Let's begin with the starting design, a 65-residue minibinder that lays its first and third helices against a helical face of the target, Protein MIX23.

Target: MSSSAQVDCKDLAAFMTRLGALRKADDSVIIELNDALPTQSFHPKNSRATCEHVGKRLAELQLERIALIERCLSENQQQENSVPQGTMEARLLRNTIRQIRAEFEVEEIIGARTRKAVDERCGKIF

Starting design: QNFDFASDEDFRHFAFELLKEALETGRVREAERQLRAYVAEYERRGDEEKHEAATRYAGVAAFIQ

Here is the predicted structure of the unmutated complex.
Amino acid sequence: MSSSAQVDCKDLAAFMTRLGALRKADDSVIIELNDALPTQSFHPKNSRATCEHVGKRLAELQLERIALIERCLSENQQQENSVPQGTMEARLLRNTIRQIRAEFEVEEIIGARTRKAVDERCGKIF
Amino acid sequence: QNFDFASDEDFRHFAFELLKEALETGRVREAERQLRAYVAEYERRGDEEKHEAATRYAGVAAFIQ
Repeated sequence: MSSSAQVDCKDLAAFMTRLGALRKADDSVIIELNDALPTQSFHPKNSRATCEHVGKRLAELQLERIALIERCLSENQQQENSVPQGTMEARLLRNTIRQIRAEFEVEEIIGARTRKAVDERCGKIF
Repeated sequence: QNFDFASDEDFRHFAFELLKEALETGRVREAERQLRAYVAEYERRGDEEKHEAATRYAGVAAFIQ
């Protein structure tokens, strides 16, 4: 089930909860990597295939998080465009948009941490 | 320790770069401590937007450890 298709982007708390769940999903993939590598570290070719699979899974998870952020940013921006400036609704929408935009920067840090964890166990795969 | 940023965006950018560099150098615990000092100071000042940003990045620092 795609989580980005089901979140009500007008509900900032629901957005943040869903994004957080998707961020924690990286941990499960890293656990799978750790489970696969300790006994297979003596077989470099098998380790490379495992590392590439994990890397692809993590990239797919991040793409799902980015798609969620982009959708919710776009929907709130569209709603802001339909509301007169200077209203309380416009102010709340600007605040929501600012908070959603900040999550792109958080994604860069989380992605870097995930890549570092893979690199530490896999070396630089390439 | 400078707490006086020209804008909320300047502080958000500083906090992002601080944590990104800390991750690259392996000093994430130190960065979290520094970010929590910003959380405390902006709470004391009532600076809601900088407090929110500092809290966000302190939380990220804890999460990535």

Every structure and binding effect here is a computational prediction, not a measurement.

The binder's F16, L19, Y57 and V60 gather around the target's hydrophobic I109, while salt bridges reach the target's R98, E103 and E108. Each variant is built from the best design so far, the parent, and compared with it.

## Variant 1

We start with F16->L and R56->I. F16 rests on the target's E105, E108 and I109; R56 touches its A102 and V106 and pairs with its E103. The replacements weaken predicted binding. No reliable pose emerges, perhaps because an aromatic surface and a salt bridge disappear together.

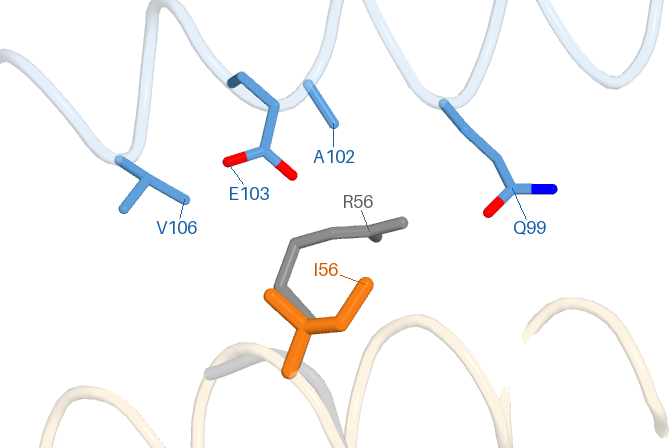
R56->I overlaid on the parent's pose, old side chain gray and new orange, with target Q99, A102, E103 and V106 blue. Each close-up shows one of several predicted models, with close polar atoms joined by dashes; the text counts only contacts that most of the models share.

## Variant 2

R56->K shortens the partner of target E103, and I64->L reshapes a side chain lying against target R113. This variant is predicted to bind far worse. Its placement is uncertain, but keeping charge and hydrophobicity is apparently not enough.

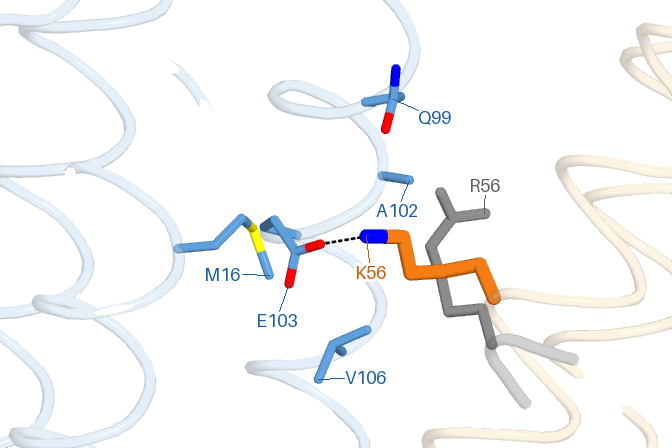
R56->K beside target A102, E103 and V106.

## Variant 3

Now I64->L, beside target R113, comes with Y57->F. Y57 hydrogen-bonds to target E105 and touches I109. Should both be adopted, the target is expected to be held far more weakly. There is no dependable structure to inspect, though I64->L, shared with variant 2, is a suspect.

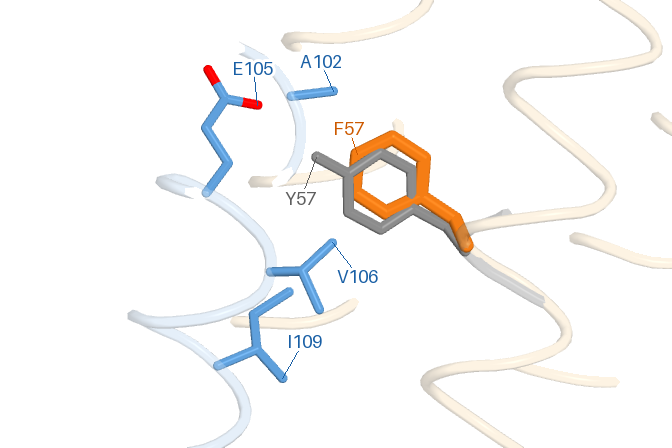
Y57->F overlaid on the parent's pose, near target E105, V106 and I109.

## Variant 4

Next come R12->V, F16->L and Y57->D. R12 only grazes target E105, while both rings contact target E105 and I109. The replacements greatly weaken predicted binding. The pose is unresolved; plausibly, losing both rings uncovers I109 while the aspartate repels E105.

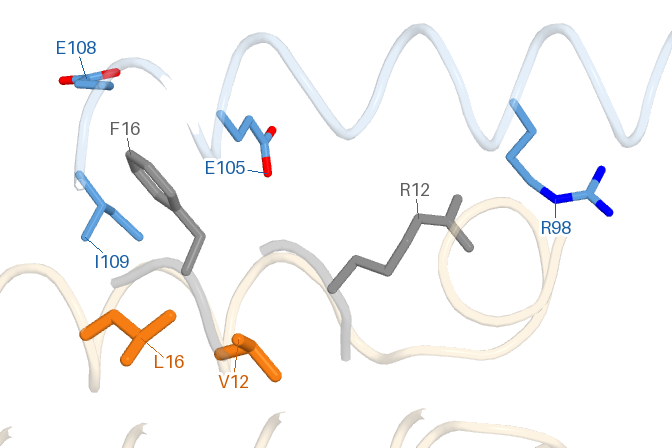
F16->L and R12->V overlaid on the parent's pose, near target R98, E105, E108 and I109.

## Variant 5

R12->E reverses a charge at the fringe of target E105, and I64->Q makes the contact with target R113 polar. This variant binds far worse, by prediction. Without a trustworthy pose, charge repulsion and lost hydrophobic contact both remain possible causes.

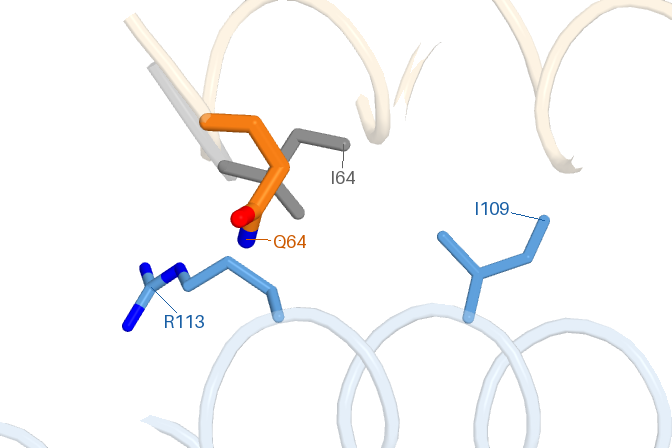
I64->Q overlaid on the parent's pose, near target I109 and R113.

## Variant 6

Here L23->Q accompanies R56->I. The binder's L23 lies against target A112 and R113, and R56 pairs with target E103. With both adopted, we expect a weaker hold. No clear pose explains it, and the starting design remains the parent.

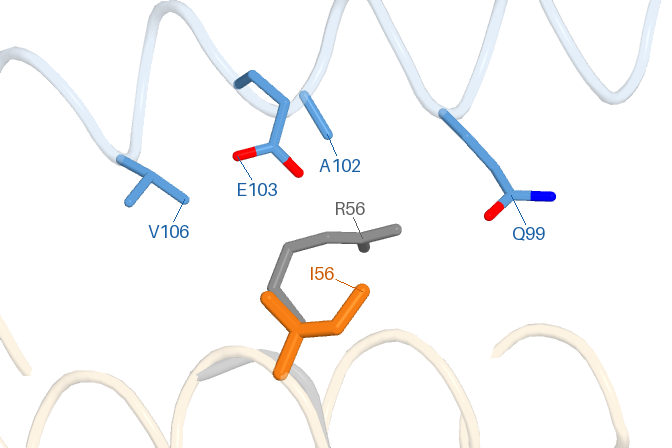
R56->I overlaid on the parent's pose, near target A102, E103 and V106.

## Variant 7

Consider F16->K, K20->L and E52->Q. F16 covers target E105, E108 and I109, K20 pairs with target E108, and E52 touches target Q99. Together the replacements greatly improve predicted binding, and this becomes the parent.

K16 takes over the salt bridge to E108 while still touching I109, and L20 joins the cover over I109. Q52 stays against Q99. Elsewhere, R56 leaves target A102 and V106 and approaches the like-charged target R23. The first helix may now match the surface better, with lysine beside acid and leucine beside hydrocarbon, though no replacement can take sole credit.

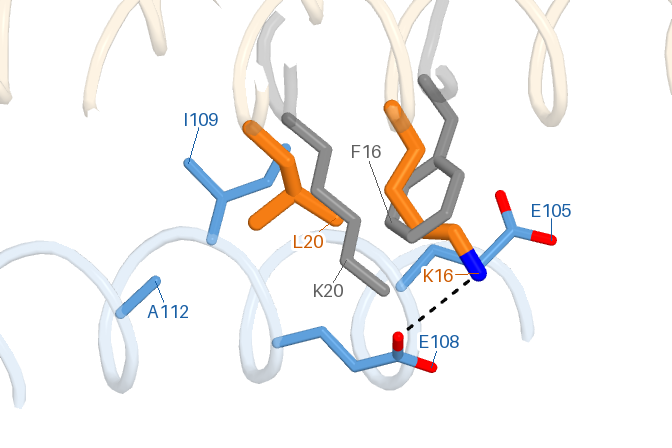
F16->K and K20->L beside target E105, E108, I109 and A112.

## Variant 8

We turn to H51->L and F63->Y. H51 has no lasting target contact; F63 rests on target R23, K24 and I110. This variant is predicted to bind about equally, so the parent stays. L51 makes no steady contact either, and Y63 keeps only I110, suggesting the other ring contacts are dispensable.

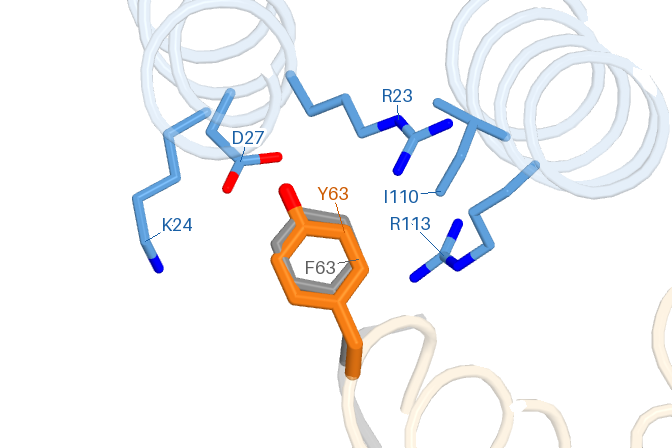
F63->Y beside target R23, K24 and I110.

## Variant 9

K16->R, E49->F and R56->N alter the salt-bridge partners of target E108, R98 and E103, respectively. They sharply weaken predicted binding. The binder has no settled placement, possibly because its third helix loses its charged anchors.

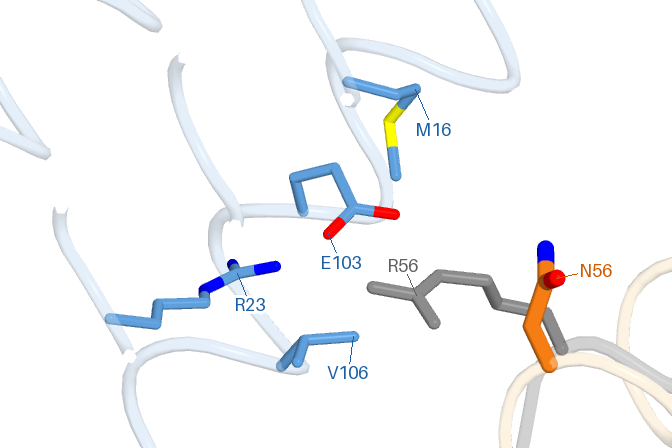
R56->N overlaid on the parent's pose, near target R23, E103 and V106.

## Variant 10

Take D8->E, K16->E and E49->H. D8 brushes target R98, E49 pairs with that arginine, and K16 pairs with target E108. The computed binding is far weaker. No reliable pose results, but E16 would probably face an acidic patch, and histidine cannot replace the negative charge beside R98.

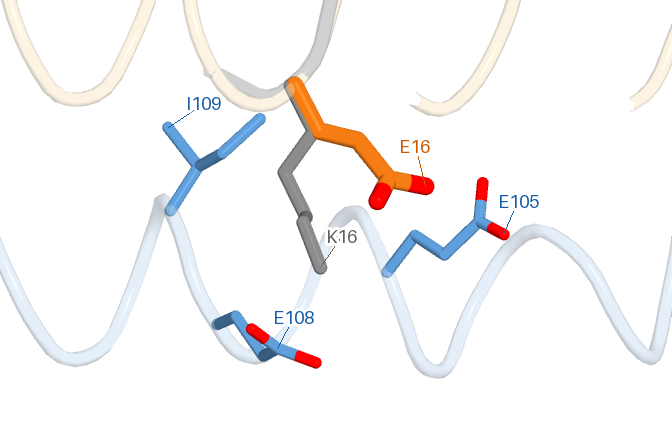
K16->E overlaid on the parent's pose, near target E105, E108 and I109.

## Variant 11

E49->P and R56->Q replace the partners of target R98 and E103, while F63->Y alters the ring on target R23, K24 and I110. This variant is predicted to bind worse.

P49 lets go of R98, Q56 hydrogen-bonds to E103, and Y63 hydrogen-bonds to the backbone of target R23. Target E105 gains a salt bridge with K16 but loses its bonds to the binder's R12 and Y57. The lost interactions probably outweigh the new ones, and proline may disturb the helix.

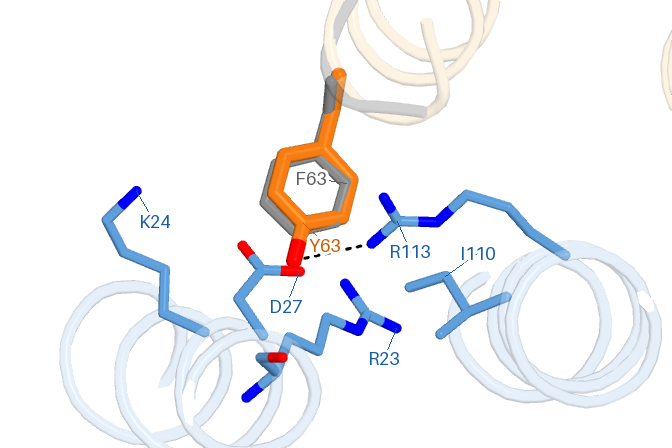
F63->Y beside target R23, D27 and I110.

## Variant 12

Now try L23->I and I64->H. L23 touches target A112 and R113; I64 touches target I109 and R113. Should these be adopted, the modelled hold is far weaker. The binder moves elsewhere, with I23 against target K56, A59 and E60, and H64 against target L58, A59 and Q62. The original side chains may help secure the usual site.

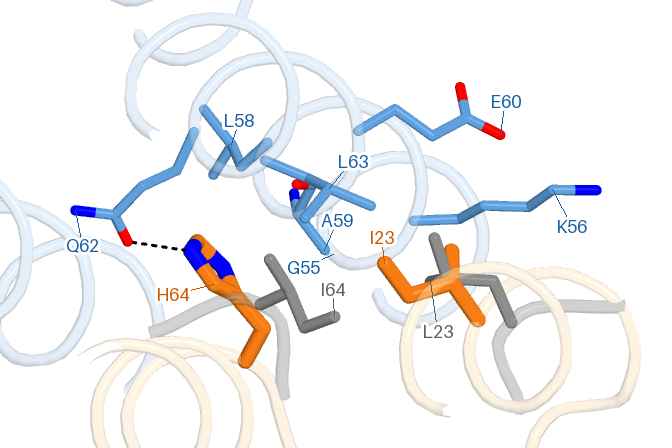
I64->H and L23->I near target K56, A59 and Q62, with the parent overlaid on the variant's pose.

## Variant 13

Y57->F removes a hydroxyl and F63->Y adds one. Y57 hydrogen-bonds to target E105 and touches I109; F63 meets target R23, K24 and I110. The pair improves predicted binding, and both are carried forward.

F57 lies across target E105, V106 and I109, Y63 keeps I110, and D8 settles against target R98. Since F63->Y made little difference in variant 8, the broader nonpolar contact of F57 is the likelier cause. Notice that variant 3 also contained Y57->F, with a different parent and companion.

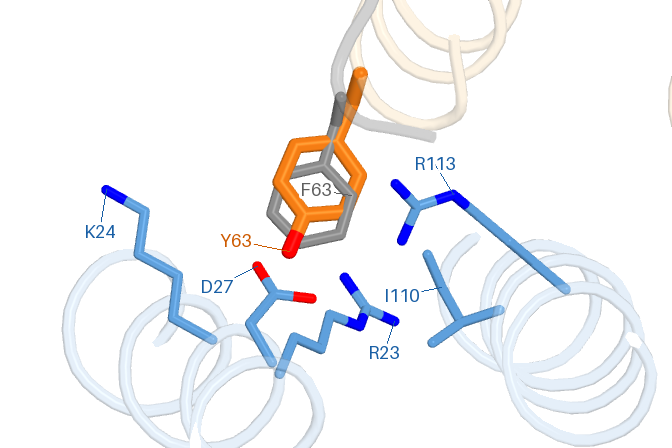
F63->Y beside target R23, K24 and I110.

## Variant 14

F57->Y restores the hydroxyl on the ring covering target E105, V106 and I109, and I64->V trims the side chain on target I109 and R113. This variant is expected to bind worse. Y57 regains its hydrogen bond to E105 but loses V106, and V64 retains only R113. The bond seemingly cannot repay the lost packing.

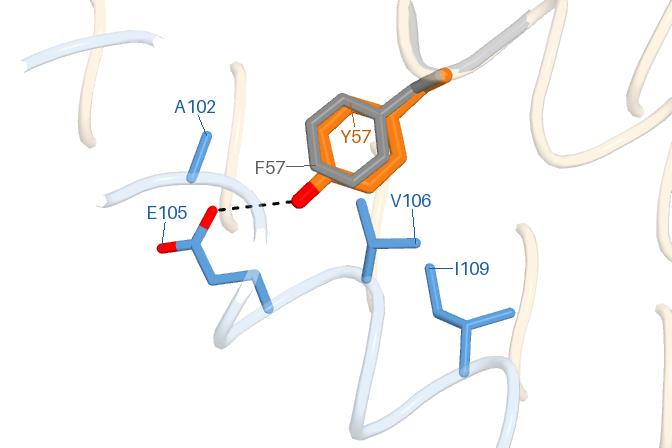
F57->Y beside target E105, V106 and I109.

## Variant 15

This time I64->V comes with D8->E. I64 contacts target I109 and R113, and D8 leans on target R98. With both adopted, the predicted hold is about equally tight, and the parent stays. E8 still reaches R98, and V64 keeps only R113. Valine thus seems tolerated, which points toward F57->Y as the cost in variant 14.

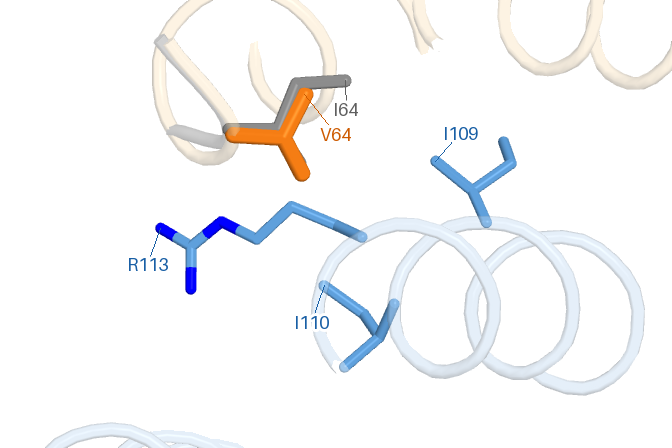
I64->V beside target I109, I110 and R113.

## Variant 16

L19->K, L20->V and V60->A all change residues touching target I109, with V60 also meeting target V106. They greatly weaken predicted binding. No convincing pose remains; adding a charge and shrinking its neighbours probably dismantles the hydrophobic centre.

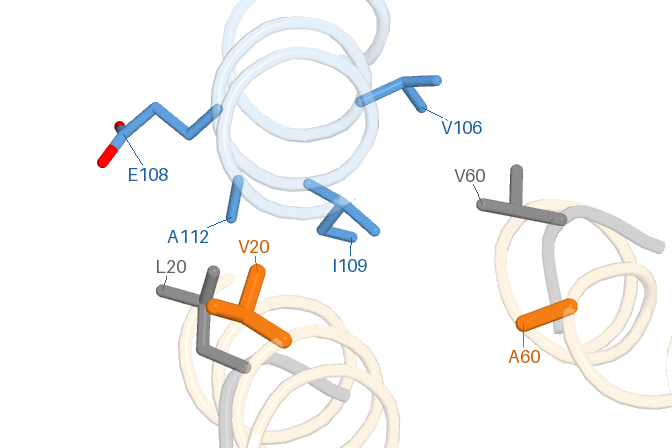
L20->V and V60->A overlaid on the parent's pose, near target V106 and I109.

## Variant 17

A6->P, in a loop, and E30->Q, in the second helix, change residues without stable target contacts; I64->V shortens the one on target I109 and R113. This variant is predicted to bind about equally and is not kept. V64 touches R113, and L23 loses target A112. P6 and Q30 remain unengaged, presumably why they matter little.

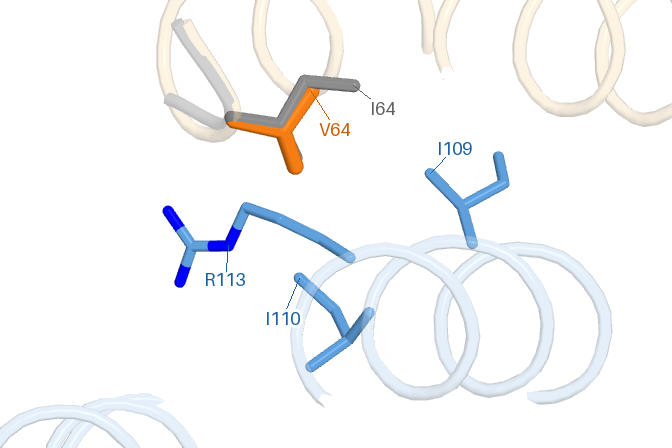
I64->V beside target I109, I110 and R113.

## Variant 18

L23->D puts an acid where leucine meets target A112 and R113, and V60->L enlarges the residue on target V106 and I109. Adopt both, and the target is expected to be held more weakly.

D23 gains a salt bridge to R113 but leaves A112. L60 keeps its contacts, yet F57, Y63 and I64 lose target V106, I110 and I109, respectively. The bulkier leucine may prop the helix away, though the aspartate could share the blame.

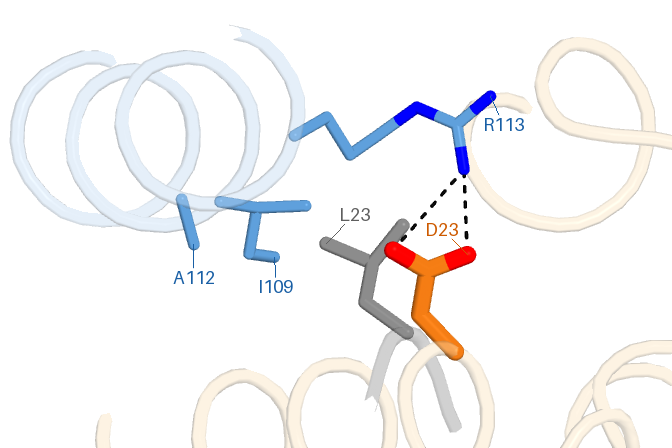
L23->D beside target I109, A112 and R113.

## Variant 19

Consider K16->R, Q52->R and R56->Q. K16 spans target E105, E108 and I109, Q52 hydrogen-bonds to target N95 and touches Q99, and R56 pairs with target E103. The replacements greatly weaken predicted binding.

R16 keeps the E108 salt bridge but loses E105, R52 loses N95, and Q56 hydrogen-bonds to E103 and touches target V106, which F57 leaves. Losing the E103 salt bridge may contribute, but the contacts do not fully explain so large a drop.

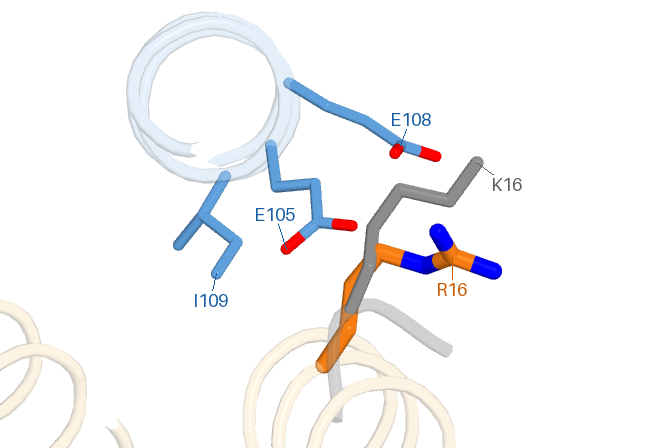
K16->R beside target E105, E108 and I109.

## What the target wants

The best design overall is variant 13, carrying F16->K, K20->L, E52->Q, Y57->F and F63->Y. It is predicted to bind far better than the start, with a confidently modelled interface.

Final design: QNFDFASDEDFRHFAKELLLEALETGRVREAERQLRAYVAEYERRGDEEKHQAATRFAGVAAYIQ

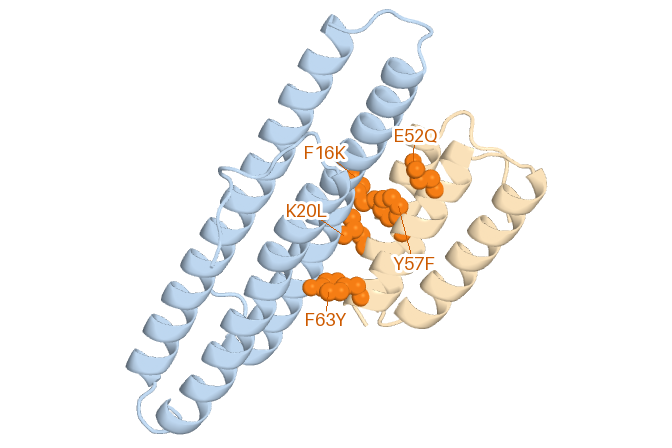
The final complex, target pale blue and binder pale orange, with side chains that differ from the start as orange spheres.

The predictions favor a closely fitted hydrophobic centre over target V106 and I109, supplied by the binder's L19, L20, F57 and V60, with phenylalanine apparently preferable to tyrosine at 57 in this setting. Beside it, they favor leucine at 23 and isoleucine or valine at 64 against target R113, and either phenylalanine or tyrosine at 63 against target I110.

Around that centre they favor complementary polar groups: the binder's K16 for target E108, R12 for target E105, R56 for target E103, E49 for target R98, and neutral Q52 for target N95 and Q99.

Because replacements always come in groups here, the warnings are inferences. The predictions argue against acids at binder positions 12 and 16, replacing L23, E49 or R56, putting leucine or polar residues at 64, and charging or resizing the hydrophobic centre.